The chemical problem at this site is to cover an exposed sheet of aliphatic and aromatic side chains while accommodating the charges around it, which include an acidic loop and several arginines. The target is an archaeal Nudix hydrolase domain-containing protein, and the binder is a 71-residue minibinder. All structures here are predicted, and every verdict on binding is computed from them, not measured.

Target sequence: MKFEVIVRAIVHDGKGNLLIGRKDPKTPHPLQGRWHFIGGRLEYEEDPWSAVMREVEEEVGIKVTPLRIIDAYPEFLVWPKESGVPSEYTLHLIFECLAEEAGPLKPADDVVEARWVDISELNQYLDEKESLLRSLRLQDFLRELAR

Starting binder: MDKEEEFREKISKVLEIGSKAYLVKLEMILDEDDEIEEVKLILKRIDKKGKVELIKIIIDNEGNFKYEKLN

Co-folded model of the target and the binder:
Amino acid sequence: MKFEVIVRAIVHDGKGNLLIGRKDPKTPHPLQGRWHFIGGRLEYEEDPWSAVMREVEEEVGIKVTPLRIIDAYPEFLVWPKESGVPSEYTLHLIFECLAEEAGPLKPADDVVEARWVDISELNQYLDEKESLLRSLRLQDFLRELAR
Amino acid sequence: MDKEEEFREKISKVLEIGSKAYLVKLEMILDEDDEIEEVKLILKRIDKKGKVELIKIIIDNEGNFKYEKLN
Repeated sequence: MKFEVIVRAIVHDGKGNLLIGRKDPKTPHPLQGRWHFIGGRLEYEEDPWSAVMREVEEEVGIKVTPLRIIDAYPEFLVWPKESGVPSEYTLHLIFECLAEEAGPLKPADDVVEARWVDISELNQYLDEKESLLRSLRLQDFLRELAR
Repeated sequence: MDKEEEFREKISKVLEIGSKAYLVKLEMILDEDDEIEEVKLILKRIDKKGKVELIKIIIDNEGNFKYEKLN
């Protein structure tokens, strides 16, 4: 079975705001057209800390400092048929990241929108398709941030 | 899936609620077709009492998971 590693960035500003992006509705993807935490594939020989910084800068245009791993979250990820990507086991490495700057946000690559969202409003944007929300450790982290 | 749920349960024992984890090293083991066969993680885990442990996690392309304390 194909196995992939994806770094995910829980980017916050230390003031109760989180950075989210919306996936291009024209790009076949499990999160196609939906809001999500920023992330991408870890490349061979790439340092995971560098990968998460790279993904945030490429997709939303800001620099972040990764602080720690919140969770290592495995799932069986089903891709849309038209993507040509086979279903795979995916390991999400979920990083806490502190934004070094608030903006300007520059959505790019397959992200068409990016936004800072107050944690109390997060459920207006994210739903069960963002599988990371099932991580108990991420849930705990978000509750701590909201205090 | 039973295997996915078992996977998550094992990881939750390693990454206990209230602990902090820091990635020390990640290693990918590839097969002859350059597809990922296995991932090895070394984490520094600090529990609520400040106890520090080094933990190795090994995950393969069949969804098998194991871990061991290194210290």

In the starting model, the binder's first helix lies against target residues A72 to F76, and the following loop meets target R137. Its first strand runs past target I69 toward P48, W49 and L42. Each round makes one swap in the baseline, meaning the best design so far.

## Round 1: M28Q

The binder with M28Q is predicted to outbind the baseline. Methionine, on the first strand, packs against target V5 and L42. Glutamine only grazes these and the target's E43, Y44 and E45. Elsewhere, binder R8 loses its hydrogen bond to the backbone of target P74, and binder I17 leaves target L136. A polar amide may suit the edge of this acidic loop, but the contacts do not explain the gain. M28Q joins the baseline.

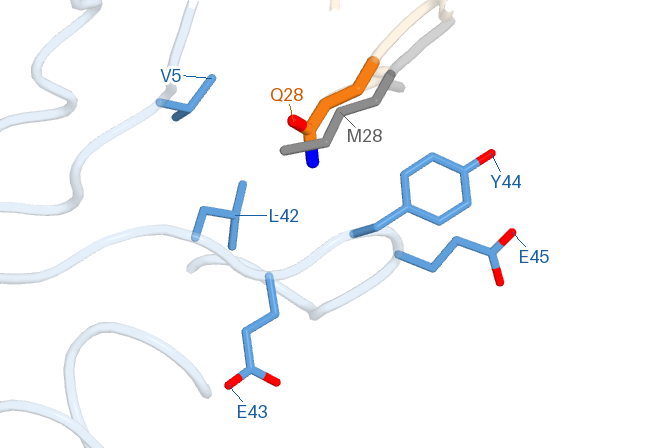
M28Q beside target V5, L42 and E43 to E45, with the old side chain gray, the new one orange and target residues blue. These views use one predicted model apiece and draw its polar contacts as dashes; the text counts only contacts that most of the models share.

## Round 2: A21E

Next comes A21E, which gives a far looser predicted binder than the baseline. Alanine 21, on the first strand, makes a backbone-to-backbone hydrogen bond with target I69. Glutamate keeps that bond and adds a salt bridge to target R137, so the contacts alone would mislead us. Perhaps the larger side chain fits poorly where the backbones meet. Alanine stays.

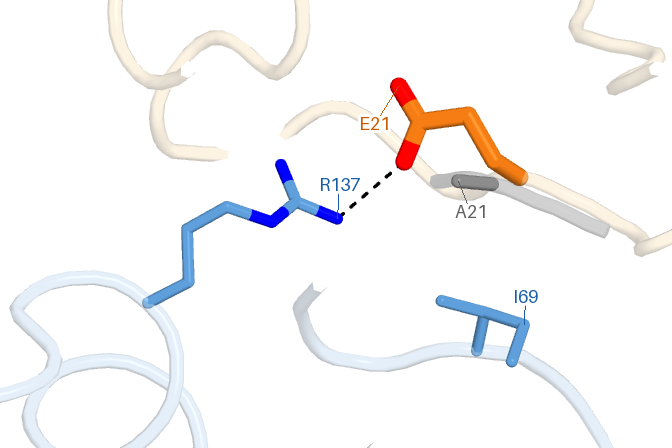
A21E with target I69 and R137.

## Round 3: G18R

The modelled complex suggests that G18R greatly loosens binding. This loop glycine has no steady target contact, yet with arginine the binder cannot be placed confidently. Glycine permits backbone angles that other residues resist, and the loop may depend on that. The swap is dropped.

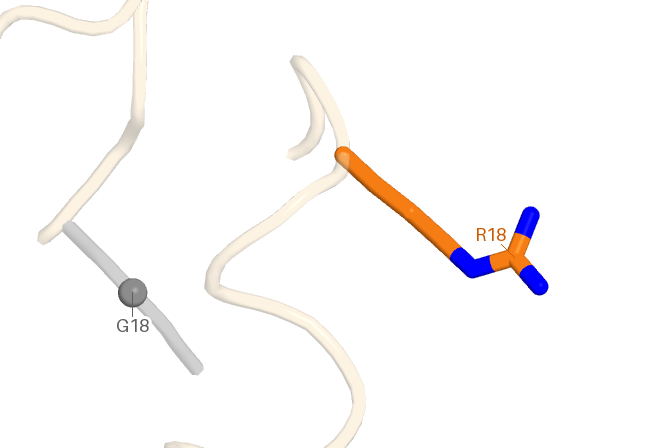
G18R laid onto the earlier design's pose, with no target residue close enough to draw.

## Round 4: A21K

Under A21K, predicted binding is much worse. Where alanine pairs with the backbone of target I69, lysine yields no reliable pose. Repulsion from target R137 could contribute, but glutamate also fares badly, making size the likelier common cause. The baseline stands.

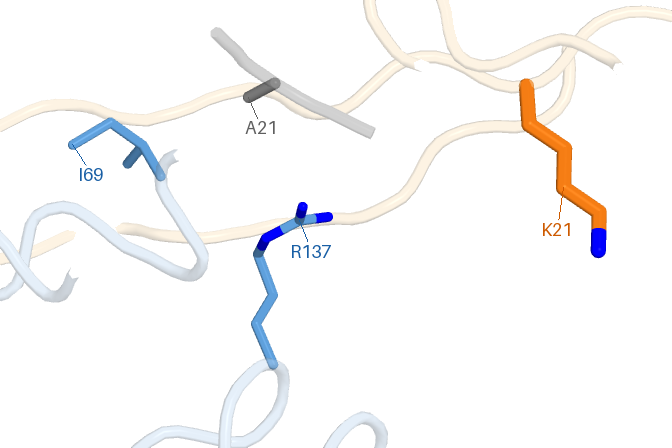
A21K laid onto the earlier design's pose, with target I69 and R137.

## Round 5: L26F

Compared with the baseline, the binder carrying L26F gains predicted affinity. Leucine, on the first strand, packs against target L42, P48 and L93. Phenylalanine keeps these and also reaches target V5, although binder L41 loses its packing on target L93. The broader ring probably fills this hydrophobic patch better. L26F is carried forward.

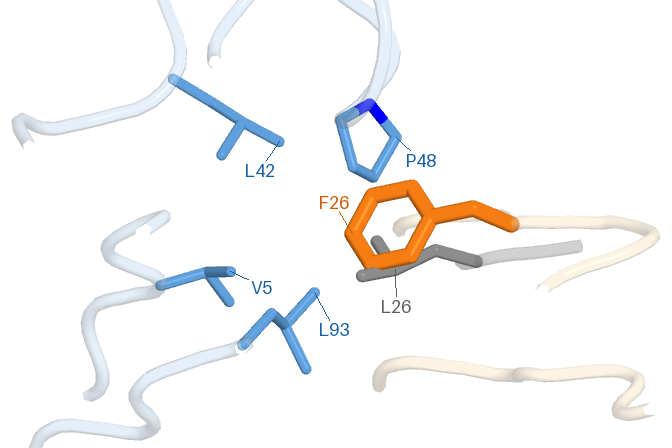
L26F among target V5, L42, P48 and L93.

## Round 6: L15R

For L15R, the prediction is sharply weakened binding. This loop leucine rests against target D71 and R137, and its backbone hydrogen-bonds to R137. Arginine might in principle pair with the aspartate, but the variant has no dependable pose. It plausibly disrupts the packing and brings positive charge too near target R137. Leucine stays.

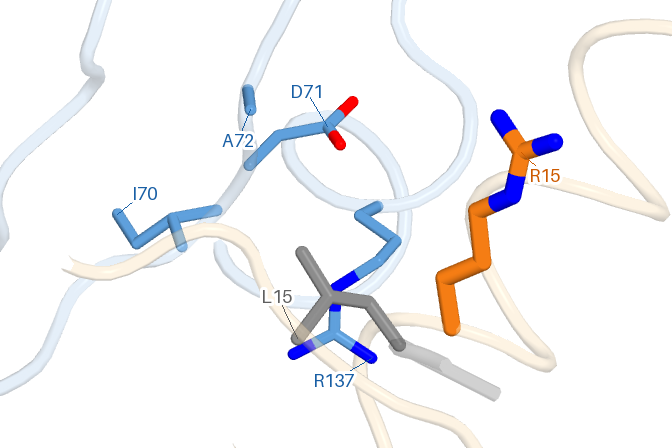
L15R laid onto the earlier design's pose, with target I70, D71, A72 and R137.

## Round 7: L43W

The binder with L43W is predicted to fall far short of the baseline. Leucine, on the second strand, just brushes target I69, and with tryptophan the docking becomes uncertain. A light contact need not mean spare room, and the indole may crowd either the interface or the binder's own core. The swap is discarded.

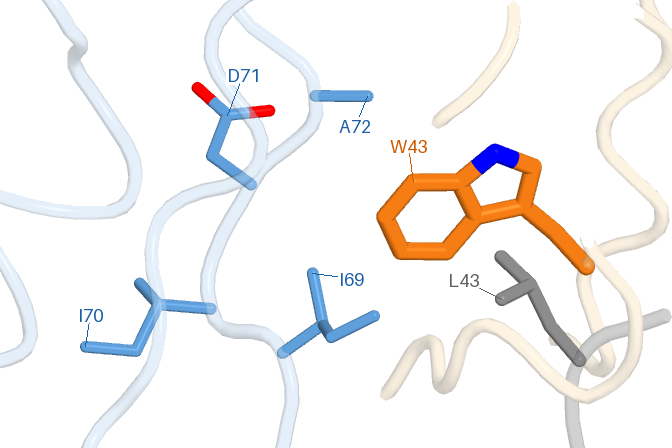
L43W with target I69, I70, D71 and A72.

## Round 8: L41N

Here the swap is L41N, and the result is a much looser binder in the model. This second-strand leucine now makes only glancing contact with target L93, yet asparagine leaves no trustworthy pose. I suspect the leucine belongs to a hydrophobic layer in which an amide would lack hydrogen-bonding partners. The baseline is unchanged.

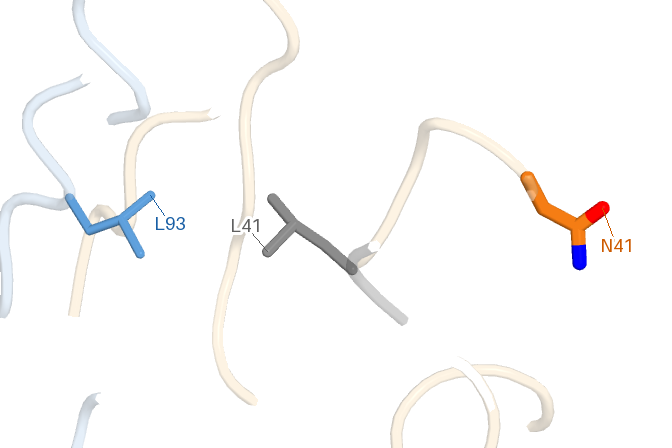
L41N laid onto the earlier design's pose, with target L93.

## Round 9: L23A

Modelling indicates that L23A loosens binding considerably. From the first strand, leucine packs against target P48, W49 and F95, whereas alanine reaches only W49. The backbone of binder S19 also loses its hydrogen bond to target R137. A methyl group apparently leaves this ring-lined patch underfilled, and leucine is kept.

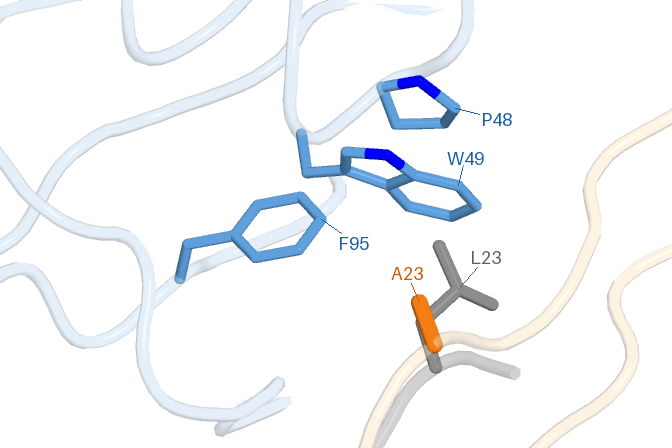
L23A with target P48, W49 and F95.

## Round 10: L23Q

With L23Q, binding is expected to be far worse. Leucine's packing on target P48, W49 and F95 gives way to a complex that cannot be modelled with confidence. Glutamine has enough length, so the likely cost is putting a polar amide against nonpolar rings. It is not adopted.

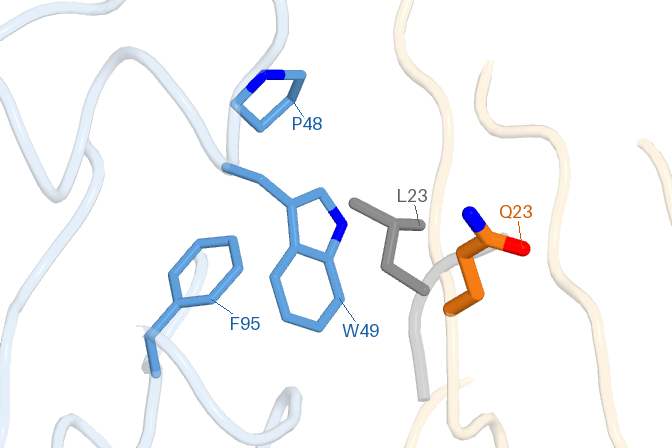
L23Q with target P48, W49 and F95.

## Round 11: I17D

Relative to the baseline, the binder carrying I17D shows a large loss of predicted affinity. This loop isoleucine packs against R137 and D140 on a target helix. Aspartate scarcely touches R137, and binder F7 loses its packing on target L91. Charged residues still offer carbon surface to pack on, and a short carboxylate probably gives that up while being repelled by target D140. Isoleucine stays.

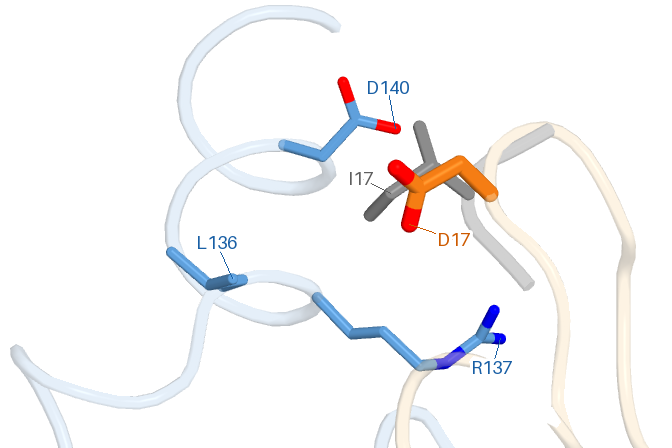
I17D with target L136, R137 and D140.

## Round 12: E62S

The call for E62S is essentially unchanged predicted binding. Neither glutamate nor serine makes steady target contact from this loop. Binder R8 comes close to the like-charged target R134, with no evident net cost. The baseline keeps glutamate.

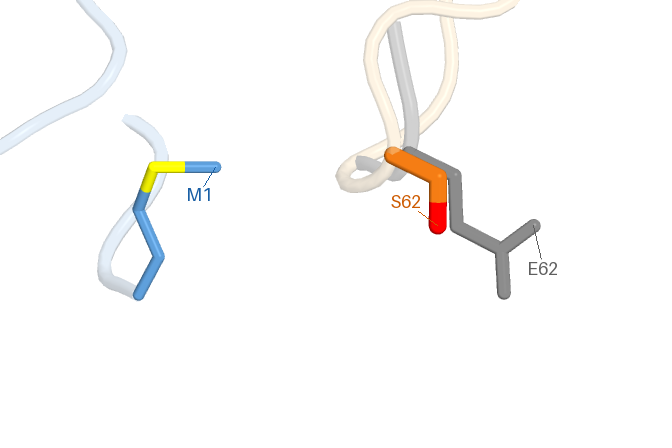
E62S with target M1.

## Round 13: E38A

The binder with E38A outbinds the baseline in the prediction. Neither residue makes steady target contact from this second-strand position, so the effect looks indirect. Binder Q28 now hydrogen-bonds to the backbones of target E43 and E45 and packs against E45. Meanwhile, binder E4 loses its hydrogen bond to the backbone of target F76, binder F26 leaves target V5, and binder V39 leaves target F3. Removing a negative charge may let the binder settle nearer the acidic loop. E38A joins the baseline.

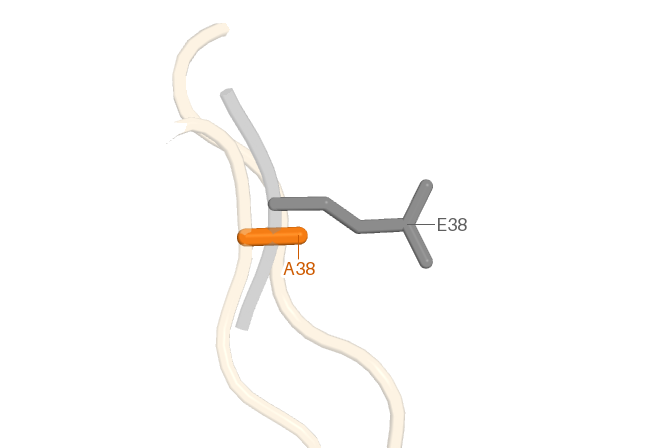
E38A, with no target residue close enough to draw.

## Round 14: A21V

Turning to A21V, we get a far looser predicted binder. The backbone hydrogen bond to target I69 survives, but other contacts shift. Binder K3 and E4 stop packing on target F76, and binder I17 leaves target D140. Binder E4 instead hydrogen-bonds to the backbone of target F76 and presses against the like-charged target E75. Acidic, basic and now nonpolar replacements all fare badly, which points to a lack of room. Alanine stays.

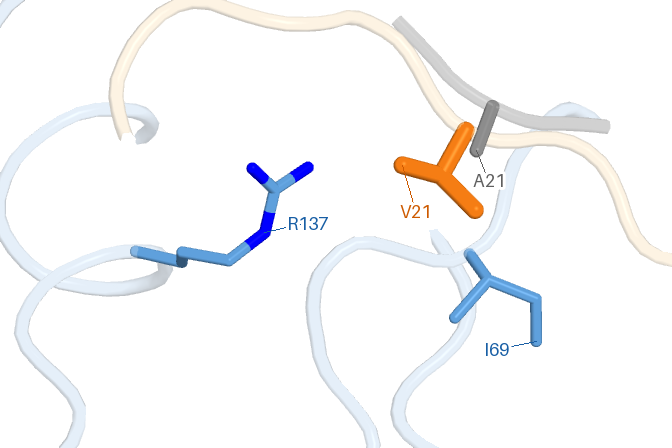
A21V with target I69 and R137.

## Round 15: L23V

The model suggests that L23V loosens binding severely. Leucine covers target P48, W49 and F95, while valine produces no convincing pose. Valine is nonpolar but a carbon smaller, so it may lack the necessary reach. The swap is dropped.

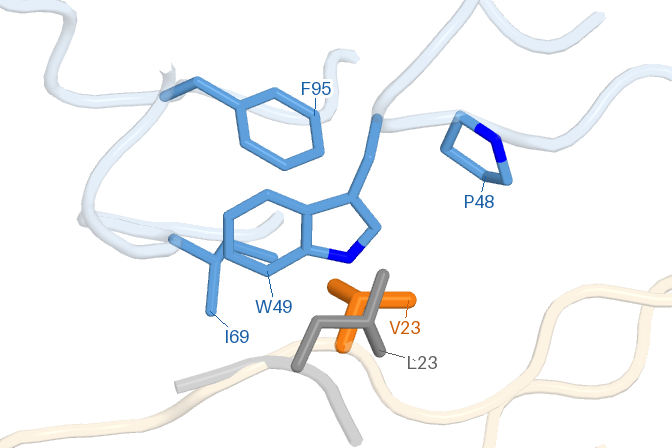
L23V with target P48, W49, I69 and F95.

## Round 16: L23I

Under L23I, predicted binding is about the same. Isoleucine keeps leucine's packing on target W49 and F95 and trades P48 for I69. It branches at the same carbon as valine, so nonpolar volume seems to matter more here than branching. With no clear gain, leucine stays.

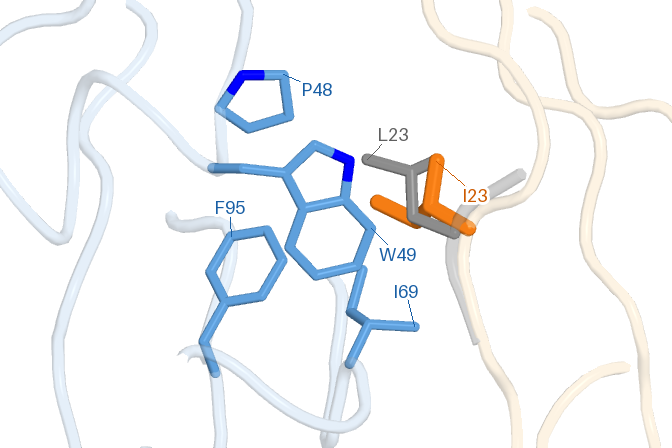
L23I with target P48, W49, I69 and F95.

## The final design

The best design combines M28Q, L26F and E38A. It is predicted to bind far better than the starting binder, and its interface is modelled with confidence.

Final binder: MDKEEEFREKISKVLEIGSKAYLVKFEQILDEDDEIEAVKLILKRIDKKGKVELIKIIIDNEGNFKYEKLN

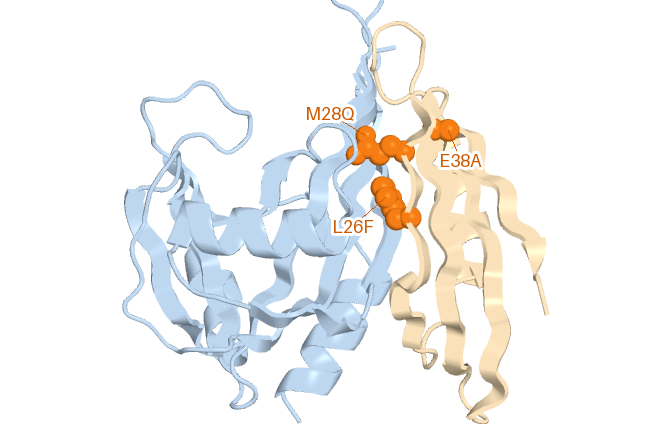
The final complex, with the target pale blue, the binder pale orange and the side chains that differ from the start as orange spheres.

## What this target wants

The predictions favor well-fitted hydrophobic side chains on the binder's first strand: leucine or isoleucine at 23 against target W49 and F95, and phenylalanine at 26 against target L42, P48 and L93. Binder position 21 does best as alanine, its backbone paired with target I69. At binder position 28 they favor glutamine, which in the final model hydrogen-bonds to the backbones of target E43, E45 and E46.

In the binder's loop, the models favor keeping L15 and I17 against target R137, with glycine at 18. On its second strand they prefer leucine at 41 and 43, and alanine over glutamate at 38. Binder F7 and I11 add packing on target P74, L91 and A72, though neither is varied here.

The predictions argue against charged or polar replacements for the binder's hydrophobic residues at 15, 17, 23 and 41, against shrinking 23, and against adding bulk at 18, 21 or 43, even when a larger side chain offers a salt bridge.